The target is the biofilm protein TabA, from bacteria.

Target sequence: MFLSDLTSWRARTPVLPQAVARALAALETRALDTLPPGRYPLDEEGMFLLIQELVTRPLADSRPEAHRDHADIQIVLAGRERFGMAAPDAALAPVDDLLATRDIAFYPTPTREWFVDLQPGQLAIFYPGDLHRPCVAVDAPAPVRKAVVKIHRRLLGL

Starting nanobody, numbered sequentially along the chain: QVQLVESGGGLVQPGGSLRLSCAASGIIFSDYAPGWYRQAPGKQRELVARSFSTDIGMYADSVKGRFTISRDNDKSTVYLQMNSLKPEDTAVYYCNINKIEGGIVSPDGSWGQGTQVTVSS

Predicted starting complex, target first:
């Protein structure tokens, strides 16, 4: 897991995986505010961009999740989003395992969950196996526009 | 097949008001999140507002406090009330409609043909 933003991430390049840095650099040539909700290719196999618009929900209505094959770069573009986060826990069994079909599994609430609130331009990176609970309302349910970059684990040497 | 009929564009003086309408047919309107985009000459298209429900809308920073999105599910119509118009609001305004499921707007929405708004003295 790693926290940054769109304006300062380059200072962190020496401690970022090269594929993450390439993905963030590729976003600088995209006018993210102009893209409708959708799935967009990036210039490299194993990477793609999702643009999402959604209404955040109470914590109890969001499920912790993890991916096996991709890392997520979660970037808030408009509004605010709370993320629950936890380290991988081999003892925590999924309540809904869709890894084979959708590269996602859902989990019960982790015992040592952290929270972060992202504002426009801020981002969080979740590597394969990292537990994250997205779409949580900071206060009341509210609209969010975000970008999600998916990076295949093979580009990360995993 | 979704059909979208836009109306309400025109020429207005700075400080004036316009109300855009977009009527949809062929869908259950309450399952959708209608919105408005605009494209000014020489610029890329940008989101103006999206209606997630009768109570929840999202706005571009440049229009907050001046524009209000609203909807009438019974008439399958979304509205954009534009107040305190400025010359920089001059653009073609496009109705856009996407399905919404579980609070998340689906990709691959439908678009109207656009209606011109011109703010000029």
């Amino acid at each position: 897991m790693f926290l940054s933003d769109l304006t300062s991430w380059r200072a962190r390049t020496p401690v970022l995986p090269q594929a993450v840095a390439r993905a963030l650099a590729a976003l600088e040539t995209r006018a993210l505010d102009t893209l409708p909700p959708g799935r967009y290719p990036l210039d490299e196999e194993g990477m793609f961009l999702l643009i999402q618009e959604l209404v955040t929900r109470p914590l109890a209505d969001s499920r912790p999740e993890a991916h096996r094959d991709h890392a997520d770069i979660q970037i808030v573009l408009a509004g605010r989003e709370r993320f629950g986060m936890a380290a991988p826990d081999a003892a925590l069994a999924p309540v809904d395992d869709l890894l084979a079909t959708r590269d996602i599994a859902f989990y019960p609430t982790p015992t040592r969950e952290w929270f972060v609130d992202l504002q426009p331009g801020q981002l969080a990176i979740f590597y394969p196996g990292d537990l994250h609970r997205p779409c949580v309302a900071v206060d009341a349910p509210a609209p969010v526009r975000k970008a999600v970059v998916k990076i295949h684990r093979r580009l990360l040497g995993l | 097949q979704v059909q979208l009929v836009e109306s309400g564009g025109g020429l207005v003086q700075p400080g004036g008001s316009l109300r855009l309408s977009c009527a949809a047919s062929g869908i259950i309107f309450s399952d959708y999140a209608p919105g408005w985009y605009r494209q000014a000459p020489g610029k890329q298209r940008e989101l103006v507002a999206r209606s997630f429900s009768t109570d929840i809308g999202m706005y571009a920073d440049s229009v907050k406090g001046r524009f209000t999105i609203s909807r009438d599910n019974d008439k399958s119509t979304v509205y954009l009330q534009m107040n305190s118009l400025k010359p920089e609001d001059t653009a073609v305004y496009y109705c856009n409609i996407n399905k919404i499921e579980g609070g998340i707007v689906s990709p691959d929405g439908s678009w109207g043909q656009g209606t011109q708004v011109t703010v000029s003295s």

All structures and binding outcomes here were computed, and none was measured.

In the first round, after M58I in CDR2, the binder was predicted to hold the target far more loosely than the starting template did. Met58 had lain across the target's Glu53, Pro143 and Arg145, whereas isoleucine reached only Pro143. A long, flexible side chain seemed necessary to span this patch, and Met58 stayed.

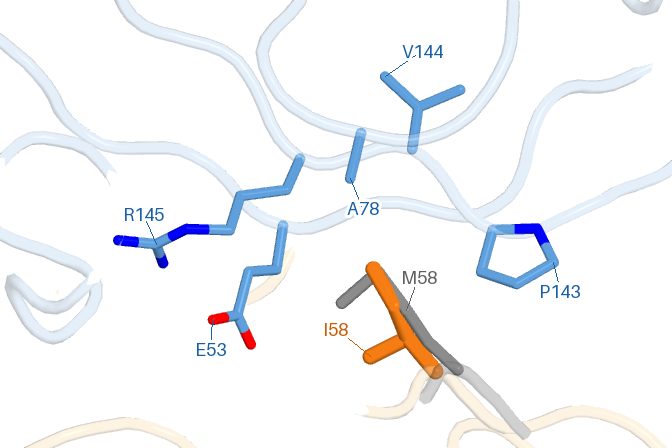
M58I near the target's Glu53, Pro143 and Arg145, with the old side chain gray, the new one orange and target residues blue. The close-ups each come from a single predicted structure, whose polar contacts are dashed; the text goes by what most predictions agree on, which may be fewer bonds.

In the S106G variant, predicted recognition of the target was intact. Serine and glycine at this CDR3 position both only grazed the target's Pro37, so the hydroxyl apparently contributed little. With nothing gained, the template kept Ser106.

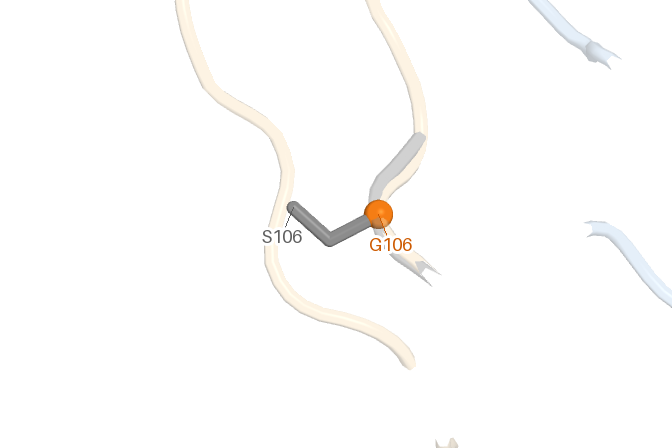
S106G, with no target residue close enough to be drawn.

The CDR3 replacement G102T weakened predicted binding. Gly102 had made a backbone hydrogen bond to the target's Arg57; with threonine the pose shifted and that bond gave way to one with Gln52. The binder's Tyr37 picked up contacts, but its Gly103 and Val105 lost their backbone pairing with the target's Val55 and Glu53. A β-branched residue may have suited this stretch of loop poorly, and it was dropped.

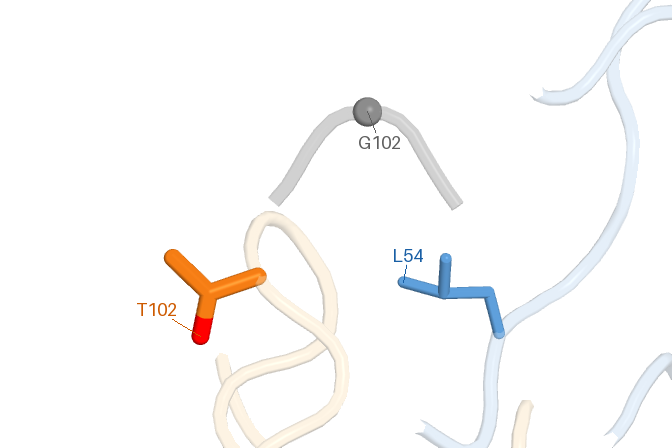
G102T beside the target's Leu54, with the old binder laid onto the new pose.

Introducing G103D into the binder sharply lowered its predicted affinity. Gly103 had bonded backbone to backbone with the target's Val55, and with aspartate no reliable pose emerged. The pairing may have depended on glycine's small size or conformational freedom, so Gly103 remained.

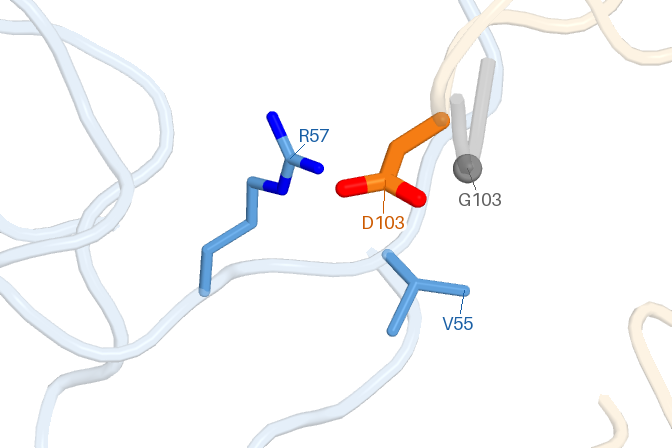
G103D near the target's Val55 and Arg57.

After G57T in CDR2 and G102N in CDR3, made together, the binder was predicted to hold on more tightly than the template. Position 57 brushed the target's Pro143 both before and after, while Asn102 made only glancing contact with Arg57 in place of the earlier backbone bond. The binder's framework Tyr37 gained a hydrogen bond to the target's Glu53, which may have helped. Neither replacement could be credited alone, and both entered the template.

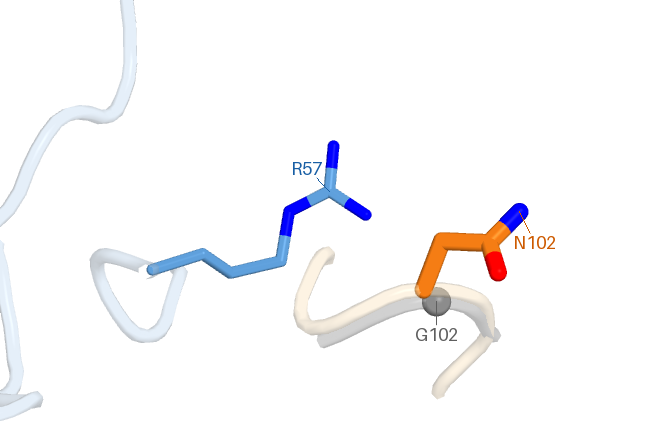
G102N beside the target's Arg57.

In the variant carrying R50S and N102Y, predicted recognition was far poorer, and the complex could not be modelled with confidence. Arg50, in CDR2, had rested against the target's Glu53 in a salt bridge that serine could not supply. That was a plausible cause, but the bulky tyrosine at 102 could also have interfered. Neither was kept.

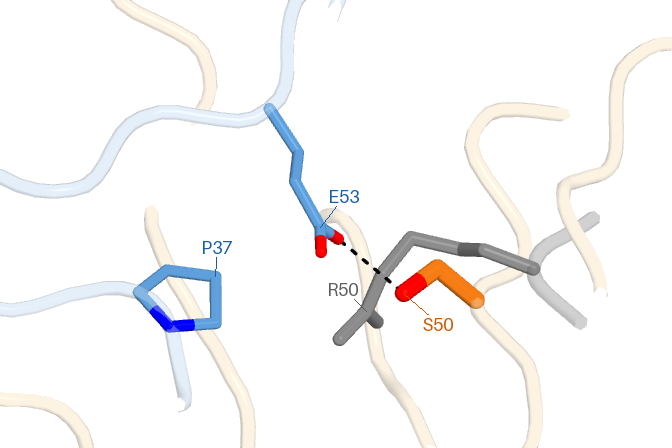
R50S near the target's Pro37 and Glu53.

The CDR3 replacement V105A greatly weakened predicted binding. Val105 had both nestled against the target's Glu53 and hydrogen-bonded to its backbone, whereas alanine scarcely reached it. The valine side chain probably helped seat the main chain for pairing, and it stayed in the template.

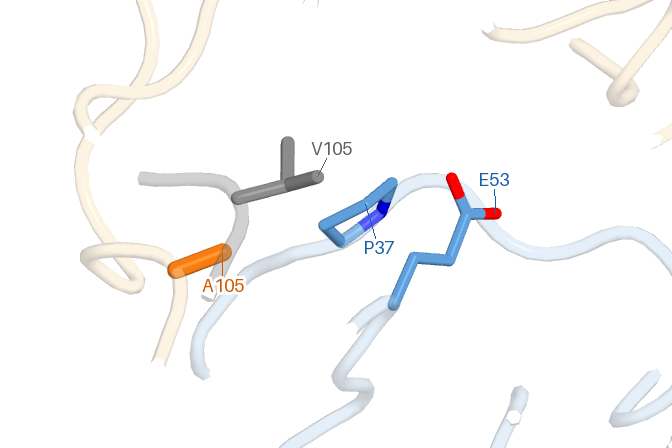
V105A near the target's Pro37 and Glu53.

Introducing N102E left predicted affinity about where it was. Glutamate restored a backbone hydrogen bond to the target's Arg57, which Asn102 had only skimmed, but formed no salt bridge. Placing an acid near an arginine brought no evident benefit here, and Asn102 remained.

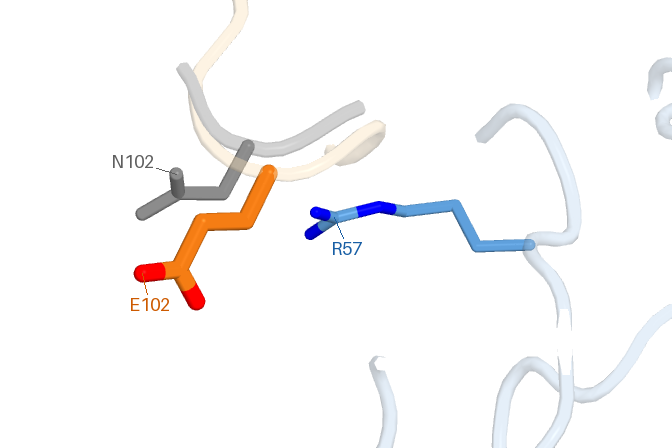
N102E beside the target's Arg57.

After V105I, the binder was predicted to grip more loosely than the template. Isoleucine preserved both the backbone bond and the side-chain contact with the target's Glu53, and also touched Pro37. The contacts did not explain the loss, though the extra carbon may have crowded a snug site. Valine was retained.

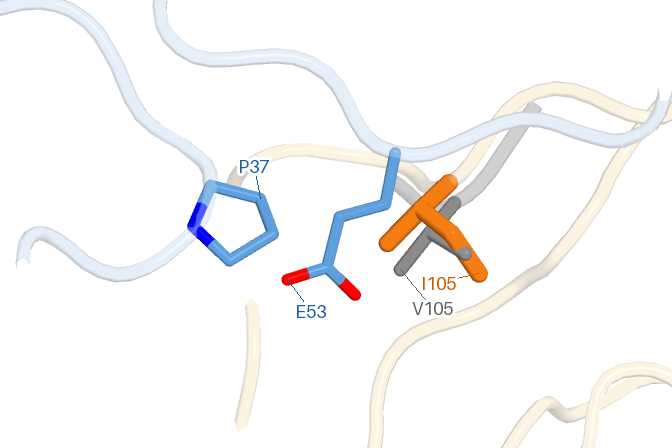
V105I near the target's Pro37 and Glu53.

In the I104R variant, modelled recognition was essentially unchanged. Ile104, in CDR3, had only light contact with the target's Glu53 and Leu54, and arginine lay against Leu54, presumably through its aliphatic stem. Tolerance of so different a residue suggested a partly exposed position. The template kept isoleucine.

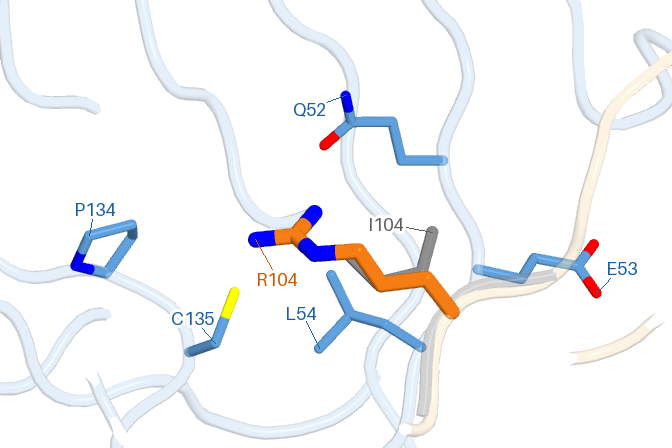
I104R near the target's Gln52, Glu53 and Leu54.

The CDR2 replacement T57V left predicted binding as it was. Valine has nearly the shape of threonine, and each merely brushed the target's Pro143. The hydroxyl therefore seemed dispensable, but with no improvement, Thr57 stayed.

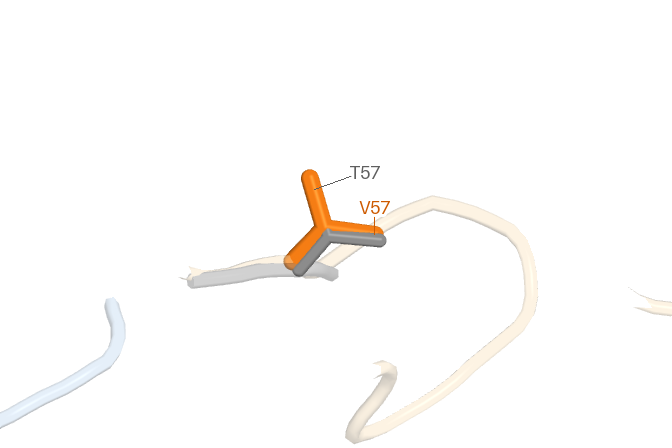
T57V, with no target residue near enough to be shown.

Introducing N98R into CDR3 raised the binder's predicted affinity. Asn98 had made no lasting contact with the target, whereas arginine lay against the target's Pro37 and hydrogen-bonded to its backbone. The longer side chain apparently bridged the gap to this loop, offering a donor to the proline's carbonyl oxygen. Arg98 joined the template.

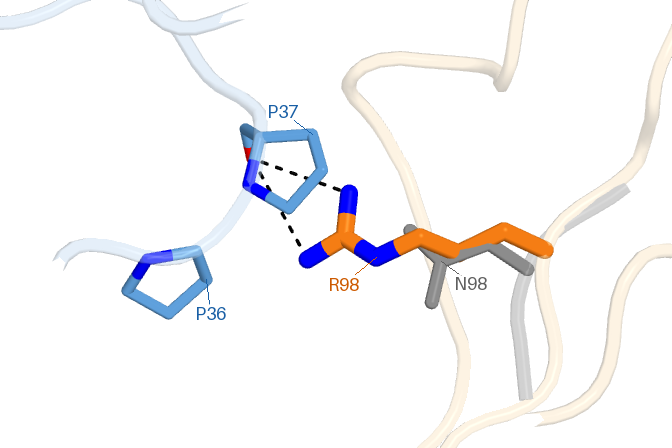
N98R near the target's Pro36 and Pro37.

After V105Y, the binder was predicted to hold on far more loosely than the template. Tyrosine touched the target's Pro37, Gln52 and Leu54, but the pose shifted and the backbone bond to Glu53 disappeared. So did the binder's hydrogen bonds from Arg98 to Pro37 and from Gly103 to Val55. The ring was probably too large for the original arrangement, and it was not kept.

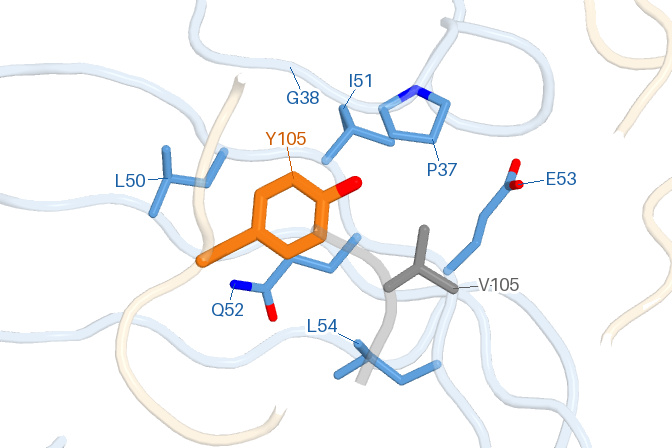
V105Y near the target's Pro37, Gln52, Glu53 and Leu54, with the old binder laid onto the new pose.

In the R50K variant, predicted recognition was poorer. Lysine kept the salt bridge and close contact with the target's Glu53, but the binder's Met58 no longer reached that glutamate. Charge alone seemed insufficient, perhaps because arginine's broad guanidinium group also helped organize its neighbors. Arg50 remained.

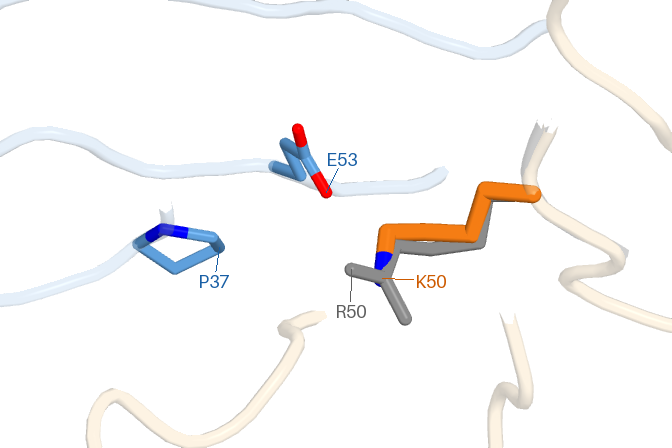
R50K near the target's Pro37 and Glu53.

The CDR3 replacement V105K severely weakened predicted binding. Where valine had paired with the target's Glu53, lysine found no stable contact, despite its complementary charge. The pose moved, bringing new framework contacts with the target's Thr34, Pro36 and Pro37 but breaking the hydrogen bonds made by the binder's Arg98 and Gly103. A long, charged side chain appeared ill-suited to this compact site, and valine stayed.

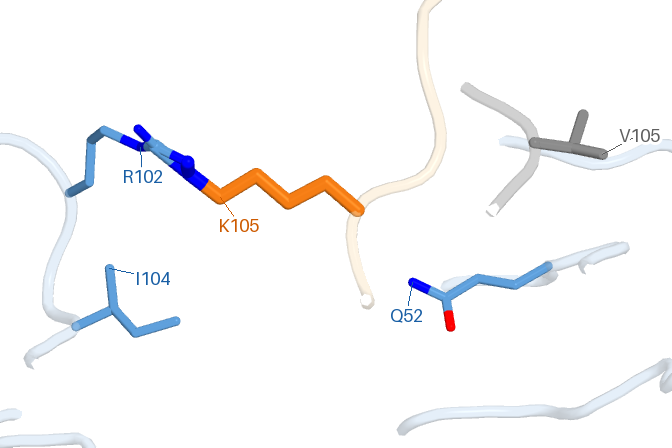
V105K near the target's Gln52, Arg102 and Ile104, with the old binder laid onto the new pose.

Introducing P107F into CDR3 raised predicted affinity. Proline had only skirted the target's Pro37 and Gly38, whereas phenylalanine settled against both and extended to Leu50 and Gln52. The ring probably covered a surface left open by the target's glycine, burying nonpolar area. In the framework, Gln44 took over from Glu46 in contacting the target's Thr34. Phe107 was carried forward.

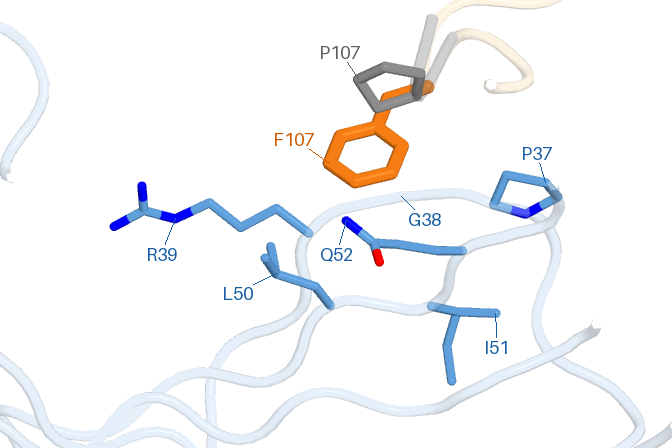
P107F near the target's Pro37, Gly38, Leu50 and Gln52.

The best design overall thus carried G57T, N98R, G102N and P107F. It was predicted to bind far better than the starting nanobody, with a confidently modelled interface.

Final sequence: QVQLVESGGGLVQPGGSLRLSCAASGIIFSDYAPGWYRQAPGKQRELVARSFSTDITMYADSVKGRFTISRDNDKSTVYLQMNSLKPEDTAVYYCNIRKIENGIVSFDGSWGQGTQVTVSS

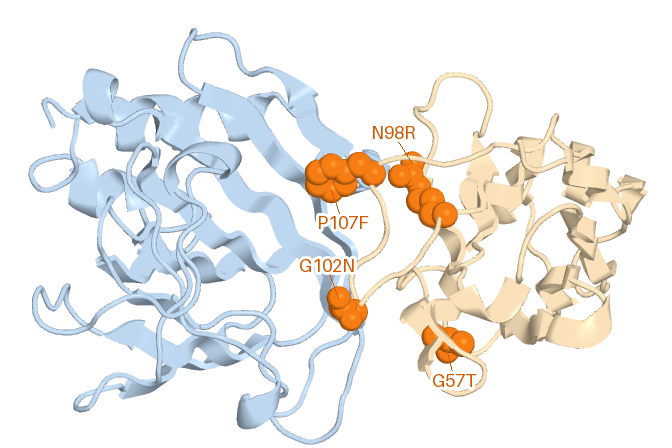
The whole final complex, with the target pale blue, the binder pale orange and the side chains that differ from the start as orange spheres.

Taken together, the predictions favored a binder whose CDR3 paired with the target's strand at Glu53 and Val55. That called for glycine at binder position 103 and valine at 105, where smaller, larger and charged alternatives all fared worse. Around the target's Glu53, they favored arginine over lysine at binder position 50, and a long, flexible methionine at 58 that also reached Pro143 and Arg145. The binder's Phe52 and Ile56 supplied nonpolar cover over the target's Val55 and Pro143, though neither was varied.

The clearest predicted gains came around the target's Pro37, from a long hydrogen-bond donor at binder position 98 and an aromatic ring at 107 lying over Gly38, Leu50 and Gln52. The framework's Tyr37 and Trp111 against the target's Pro36, and Gln44 against Thr34, completed the interface. Binder positions 57, 104 and 106 tolerated the alternatives tried, and 102 accepted asparagine or glutamate but fared worse with threonine. Above all, the predictions argued against shortening the side chains around Glu53, or adding bulk or charge that disturbed the backbone pairing, even when new contacts appeared elsewhere.